Scientist: The target is the bacterial ATP-dependent Clp protease adaptor protein ClpS: MSTREKTSEDLLVDEKLVSQKEIVLYNDDVNTFDHVIETLIYACEHTPEQAEQCSLIVHYNGKCTVKTGPYNDLKPRCTMLLDAGLNAEII

The starting nanobody is: QLQLVESGGGLVQAGGSMRLSCAASRNIKYISMGWHRQAPGKQRELVAKILGEWLKYADSVKGRFTISRDNTKNTVYLQMNSLKVEDTAVYYCAAFDFRTQEEYWGQGTQVTVSS

The two are predicted to dock like this:
């Protein structure tokens, strides 16, 4: 296993990538639990347990943070949630 | 386009076992896969589905049926144990592709459980 030496440009990218955002999923009355669970597994790479727990939290508490990370990682994931008909945003 | 081909159905005595296979025409890594069945005079119902490590079963088959998949063979399996006459139905493989939001169905395979 090799150790990668970081350049100054790599360090700038790393600092921007450390800026943490959140995807928040909001409750809706249209989508089934199964659809929400499957979408979270696909889009956010949840374990089954995480997806089931998040779907319950969204249902009972109105919203749940489903993924954290840099914006460039979260943007495609949030888009997948929106394409699946879920109500989500990056904050 | 995704094509699904079921196999493994047939006649089996009650209490017996049978394994159904569903071969997909392309990679199923990012696809929700499942089995549905339709008994004569009944509506089609979910039997089991799998996405990644998430599994769901109908209450009527829990503990008796097991869904699994082999991504290297693009194949999903339904292992059916302790079969009952009421399990008699046409079993359909189904898939949902989250990238395209498209649903696909196989042609069905008959499972008949005799007493």
């Amino acid at each position: 296993m090799s150790t990668r030496e970081k350049t100054s440009e790599d360090l700038l990218v790393d600092e921007k990538l450390v800026s943490q955002k959140e995807i928040v999923l909001y409750n809706d009355d249209v989508n089934t639990f199964d659809h929400v669970i499957e979408t979270l597994i696909y889009a956010c790479e949840h374990t089954p347990e995480q997806a089931e727990q998040c779907s319950l939290i969204v249902h009972y508490n109105g919203k749940c943070t489903v993924k954290t990370g840099p914006y460039n990682d979260l943007k495609p994931r949030c888009t997948m949630l929106l394409d699946a008909g879920l109500n989500a945003e990056i904050i | 386009q995704l094509q699904l081909v079921e196999s493994g159905g047939g006649l089996v005595q009650a209490g017996g076992s049978m394994r159904l296979s569903c071969a997909a025409s392309r990679n199923i890594k990012y696809i929700s896969m499942g089995w549905h069945r339709q008994a004569p005079g009944k509506q089609r119902e979910l039997v089991a589905k799998i996405l990644g490590e998430w599994l769901k079963y109908a209450d009527s088959v829990k503990g008796r049926f097991t869904i699994s998949r082999d991504n290297t063979k693009n194949t999903v399996y339904l292992q059916m144990n302790s079969l009952k006459v009421e399990d008699t139905a046409v079993y359909y493989c189904a898939a949902f592709d989250f990238r395209t939001q498209e649903e696909y169905w196989g042609q069905g395979t008959q499972v008949t459980v005799s007493s």

Where do they meet?

Colleague: On a helical surface of ClpS. The nanobody's CDR2 covers target residues Asp34, Ile37, Glu38, Ile41, Pro48 and Glu52. CDR1 meets Glu38 and Tyr42, as does CDR3, which also reaches Thr39, Asp83 and Ala84. Numbering runs sequentially along each chain, without an antibody scheme. These structures and the effects on binding may be plausible, but all are computed, not measured.

Scientist: Each step alters the template, the best nanobody so far. What does Trp54 to Val do in CDR2?

Colleague: Predicted binding is weaker. Tryptophan spreads across the target's Asp34, Ile37, Glu38, Ile41 and Pro48 and hydrogen-bonds to Glu52. The valine variant has no reliable placement, probably because so small a side chain cannot cover that patch.

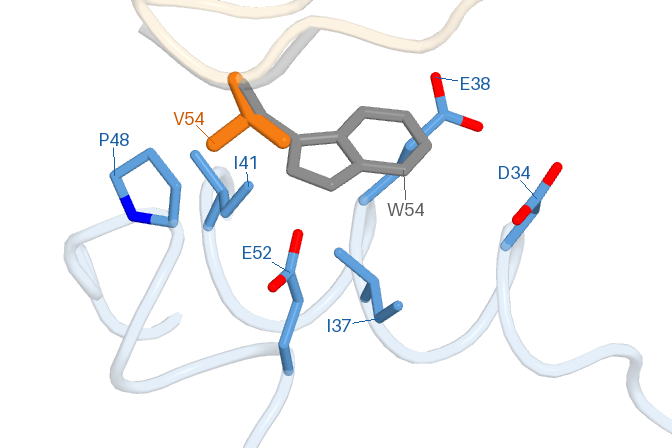
Trp54 (gray) to Val (orange), overlaid on the template's pose, with target residues including Ile37, Ile41 and Glu52 in blue. Here and below, any dashes link polar atoms that lie close in one sampled model; only those that persist from model to model count as bonds in the text.

Scientist: And Leu51 to Ile, in the same loop?

Colleague: That lowers predicted affinity. Leucine rests against the target's Glu38 and Ile41, whereas isoleucine leaves the binding geometry uncertain. The two are similarly hydrophobic, so branching next to the backbone may be the difficulty.

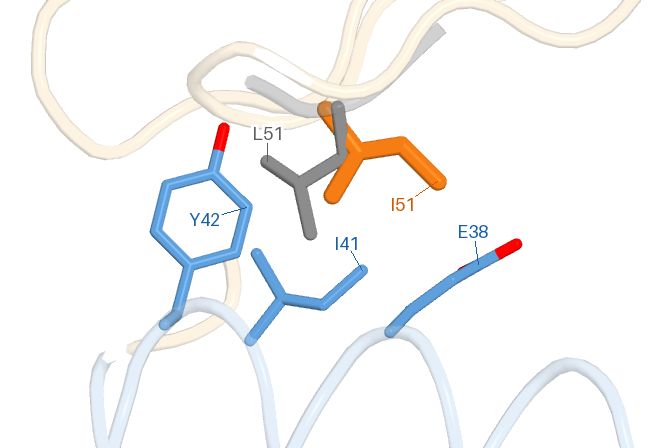
Leu51 to Ile, with target residues Glu38, Ile41 and Tyr42.

Scientist: What about Tyr30 to Asn in CDR1?

Colleague: Predicted binding is much stronger, and Asn30 enters the template. Both side chains lie against the target's Tyr42, so the contacts do not explain the gain. Perhaps the smaller one is easier to accommodate there.

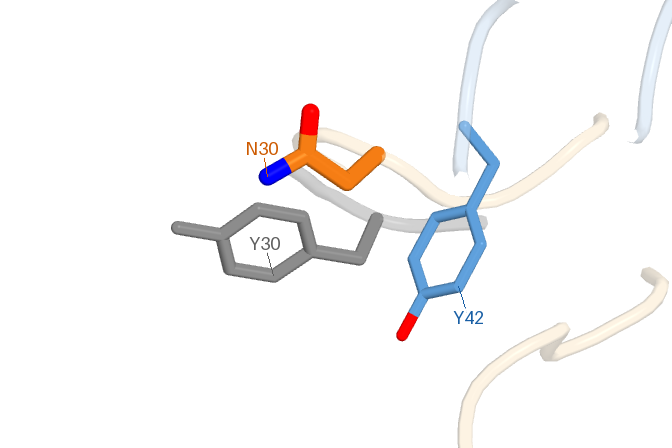
Tyr30 to Asn, beside the target's Tyr42.

Scientist: How does Gly52 to Ile in CDR2 compare?

Colleague: Predicted affinity is essentially unchanged, so the template keeps glycine. Isoleucine reaches the target's Ile41, where glycine has no consistent contact, but an added hydrophobic contact need not bring a net benefit.

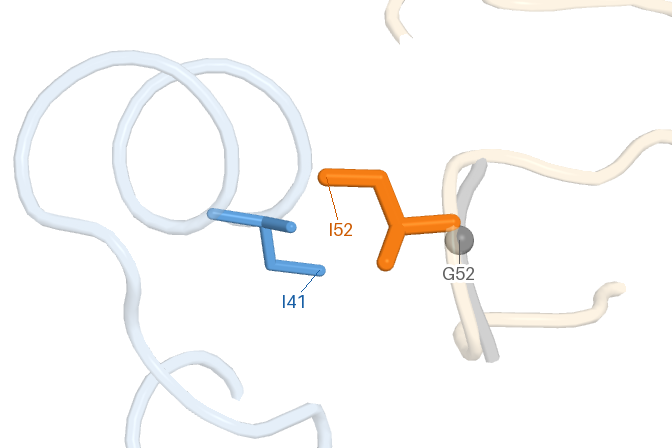
Gly52 to Ile, beside the target's Ile41.

Scientist: What happens with Leu51 to Phe?

Colleague: Predicted affinity is higher, and Phe51 is carried forward. The ring keeps leucine's contacts with the target's Glu38 and Ile41 and adds Tyr42, a plausible aromatic partner. That apparently outweighs the loss of packing between the nanobody's Lys49 and the target's Glu38.

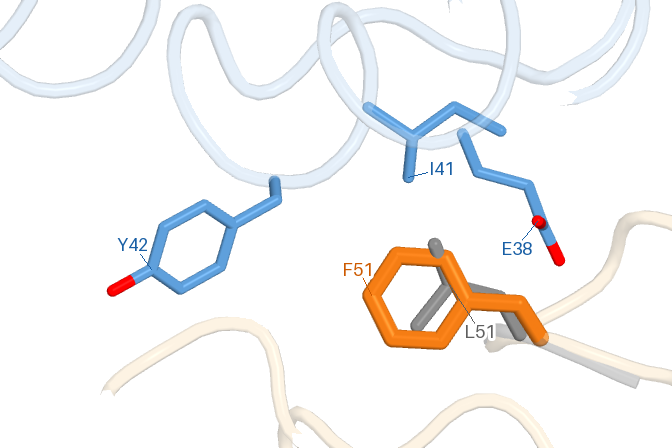
Leu51 to Phe, with target residues Glu38, Ile41 and Tyr42.

Scientist: And Phe98 to Tyr, in CDR3?

Colleague: This gives weaker predicted binding. Tyrosine still lies against the target's Glu38, Thr39 and Tyr42, adds His35, and hydrogen-bonds to His35 and Glu38. The nanobody's Lys49 loses its salt bridge to Glu38, though that need not be the cause. The new bonds may not repay the cost of stripping water from the hydroxyl.

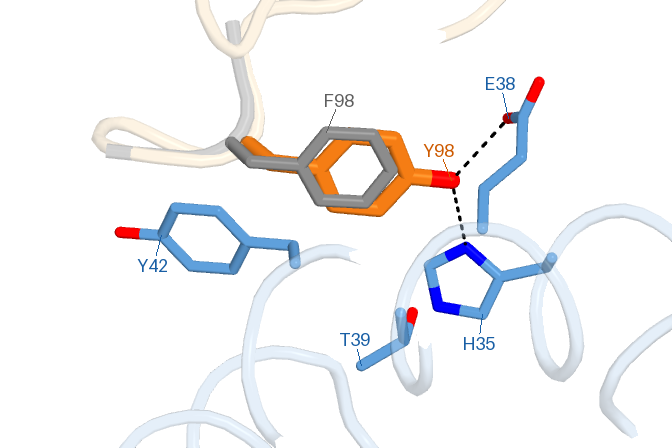
Phe98 to Tyr, with target residues His35, Glu38, Thr39 and Tyr42.

Scientist: What does the substitution Lys49 to Tyr do in CDR2?

Colleague: Predicted affinity is far lower. In the template, lysine forms salt bridges with the target's Asp34 and Glu38. A neutral ring cannot supply that charge pairing, which may be why no dependable complex emerges.

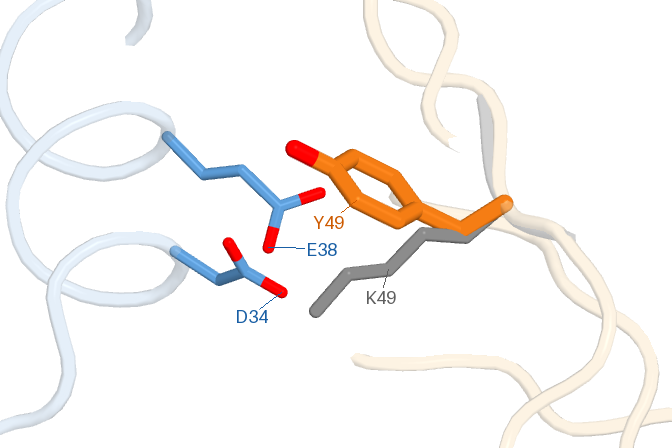
Lys49 to Tyr, overlaid on the template's pose, with target residues Asp34 and Glu38.

Scientist: And Ser32 to Tyr in CDR1?

Colleague: Binding is predicted to be much weaker. Serine hydrogen-bonds to the target's Glu38, while the tyrosine variant cannot be placed with confidence. Tyrosine also has a hydroxyl, but its ring probably holds it too far out and crowds the site.

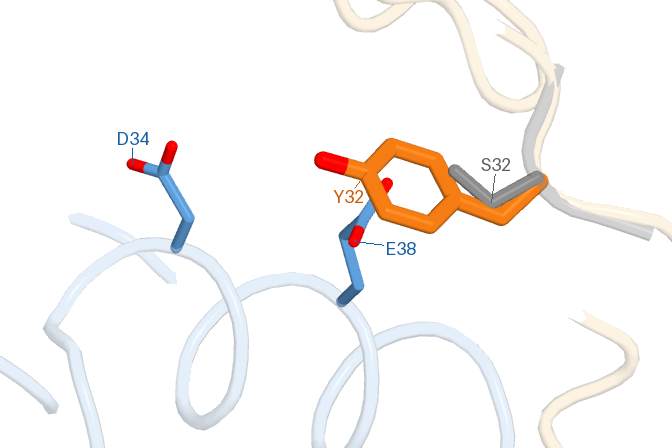
Ser32 to Tyr, overlaid on the template's pose, with target residues Asp34 and Glu38.

Scientist: How does Phe51 to Asp fare?

Colleague: Its predicted affinity is much lower. The ring that covers the target's Glu38, Ile41 and Tyr42 is gone, and the nanobody's position becomes uncertain. Aspartate likely both sacrifices hydrophobic contact and repels Glu38.

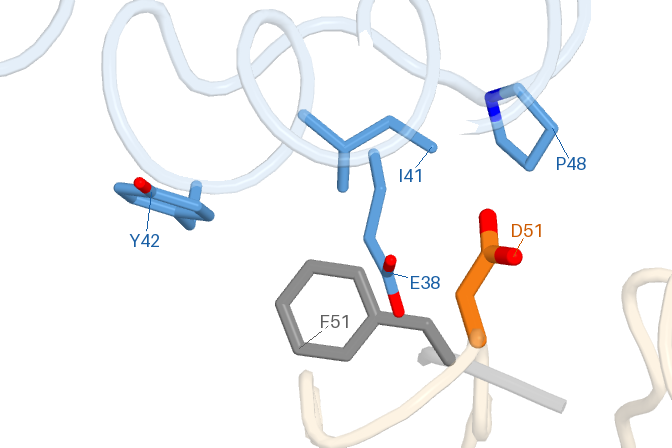
Phe51 to Asp, with target residues Glu38, Ile41, Tyr42 and Pro48.

Scientist: What about Lys49 to Asn?

Colleague: Predicted binding is far weaker, with no trustworthy arrangement of the complex. Asparagine is polar but cannot replace the salt bridges to the target's Asp34 and Glu38. Large and small neutral residues both fare badly here, suggesting that the positive charge matters.

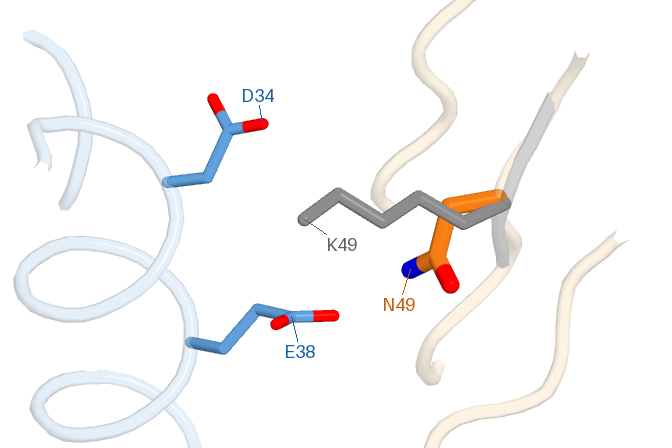
Lys49 to Asn, overlaid on the template's pose, with target residues Asp34 and Glu38.

Scientist: And Phe51 to Trp?

Colleague: That step sharply lowers predicted affinity and leaves the binding mode unresolved. The space by the target's Glu38, Ile41 and Tyr42 seems to suit phenylalanine's single ring but not the larger indole.

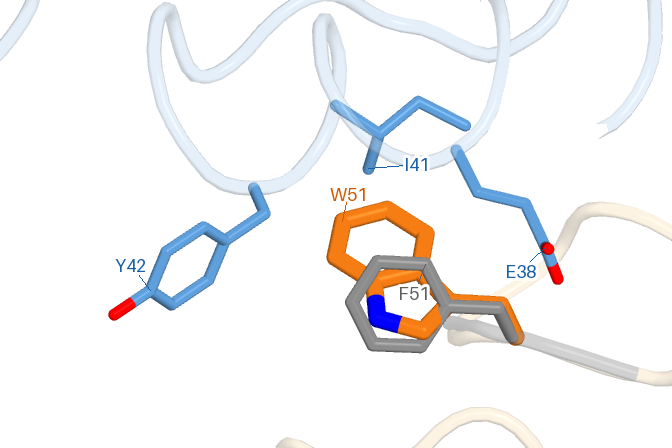
Phe51 to Trp, overlaid on the template's pose, with target residues Glu38, Ile41 and Tyr42.

Scientist: What comes of Ser32 to Val?

Colleague: Weaker predicted binding. Valine touches the target's Glu38, but its side chain cannot make serine's hydrogen bond, the likely cost. The nanobody's Arg99 also loses contact with the target's Tyr42.

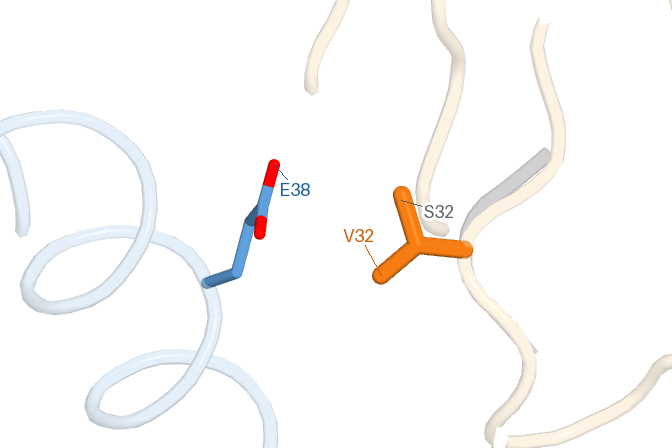
Ser32 to Val, beside the target's Glu38.

Scientist: How about Trp54 to Tyr?

Colleague: Affinity is predicted to be lower. Tyrosine retains the target's Ile37, Glu38, Ile41 and Pro48, but loses Glu52 and hydrogen-bonds to Asp34 instead. The nanobody's Lys49 also shifts its packing from Asp34 to Glu38. Tryptophan's broader surface and its bond to Glu52 probably fit this patch better.

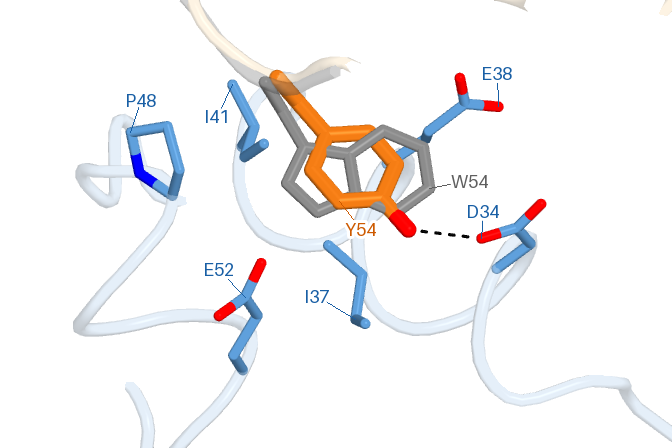
Trp54 to Tyr, with target residues including Asp34, Ile41, Pro48 and Glu52.

Scientist: What does Gln101 to Trp do in CDR3?

Colleague: It makes predicted binding much weaker. Tryptophan keeps glutamine's contact with the target's Ala84 and adds His35, while the nanobody's Lys49 loses its salt bridge to Glu38. The bulk may disturb the fit, but the contacts alone do not explain so large a drop.

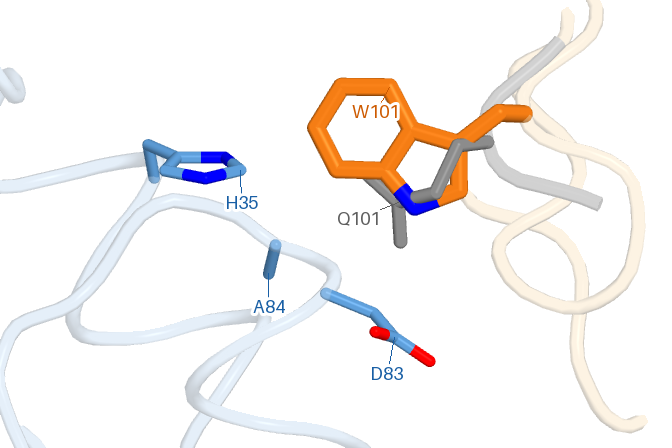
Gln101 to Trp, with target residues His35, Asp83 and Ala84.

Scientist: And Arg99 to Trp, in the same loop?

Colleague: Predicted affinity is lower. Arginine rests against the target's Tyr42, which tryptophan only grazes. A flexible, positive side chain may suit this acidic surface better than a rigid ring.

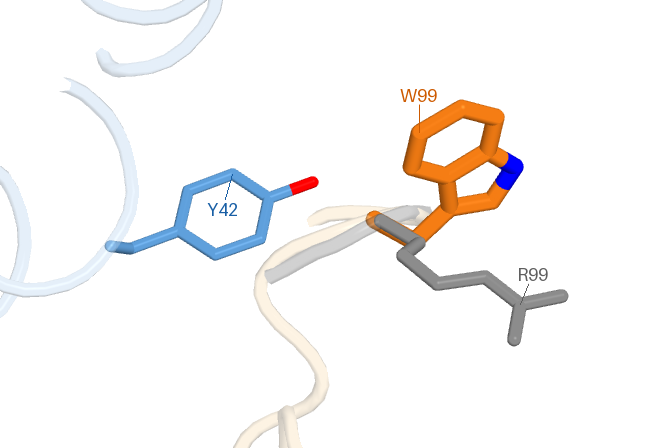
Arg99 to Trp, beside the target's Tyr42.

Scientist: What happens with Phe98 to Met?

Colleague: Predicted binding is stronger, and Met98 joins the template. Methionine meets the same target residues, Glu38, Thr39 and Tyr42, and the gain comes even though the nanobody's Lys49 loses its salt bridge to Glu38. The contacts offer no clear reason, although a flexible chain might settle more closely against the helix than either ring.

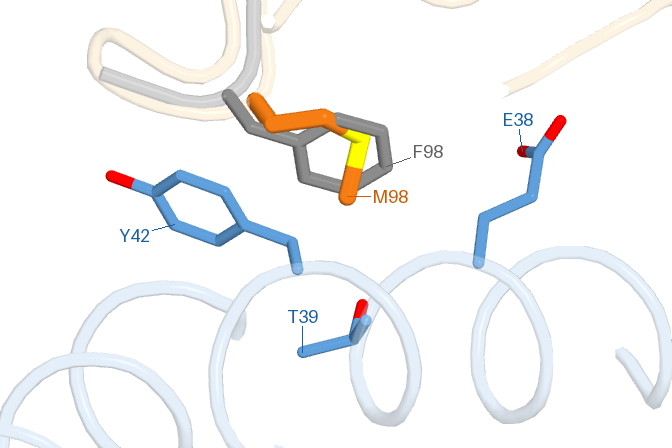
Phe98 to Met, with target residues Glu38, Thr39 and Tyr42.

Scientist: Which variant ranks highest overall?

Colleague: The one combining Asn30, Phe51 and Met98, with a confidently modelled interface and much higher predicted affinity than the start: QLQLVESGGGLVQAGGSMRLSCAASRNIKNISMGWHRQAPGKQRELVAKIFGEWLKYADSVKGRFTISRDNTKNTVYLQMNSLKVEDTAVYYCAAFDMRTQEEYWGQGTQVTVSS

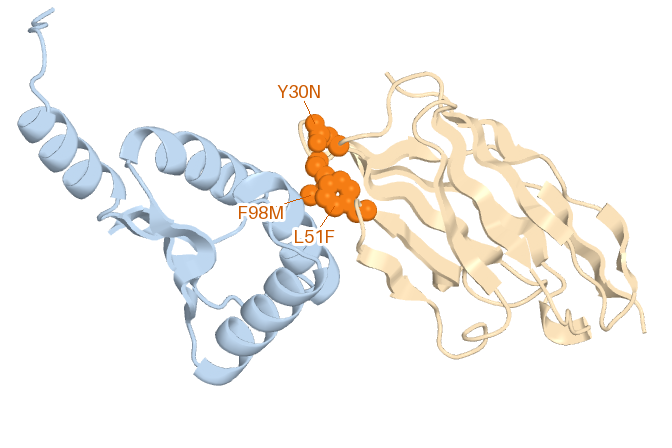
The whole final complex, with ClpS pale blue, the nanobody pale orange and the side chains that differ from the start as orange spheres.

Scientist: So what does this target want from a binder?

Colleague: The predictions favor well-fitted hydrophobic side chains around the target's Ile37, Ile41 and Tyr42. On the nanobody, that means a broad tryptophan at 54, a single aromatic ring at 51 and a flexible methionine at 98. Beside the target's Tyr42, they prefer asparagine to tyrosine at 30 and arginine to tryptophan at 99.

They also favor partners for the target's acidic residues: the nanobody's Lys49 and Lys56 pair with Asp34, its Ser32 hydrogen-bonds to Glu38, and its Trp54 to Glu52. Lys56 is never varied, so its role rests on the modelled contact alone.

The changes to avoid are neutral replacements for Lys49, bulky or nonpolar residues at 32, smaller residues at 54, isoleucine or aspartate at 51, tyrosine at 98, and tryptophan at 51, 99 or 101. Predicted affinity here seems to depend more on matching size, shape and charge than on adding contacts.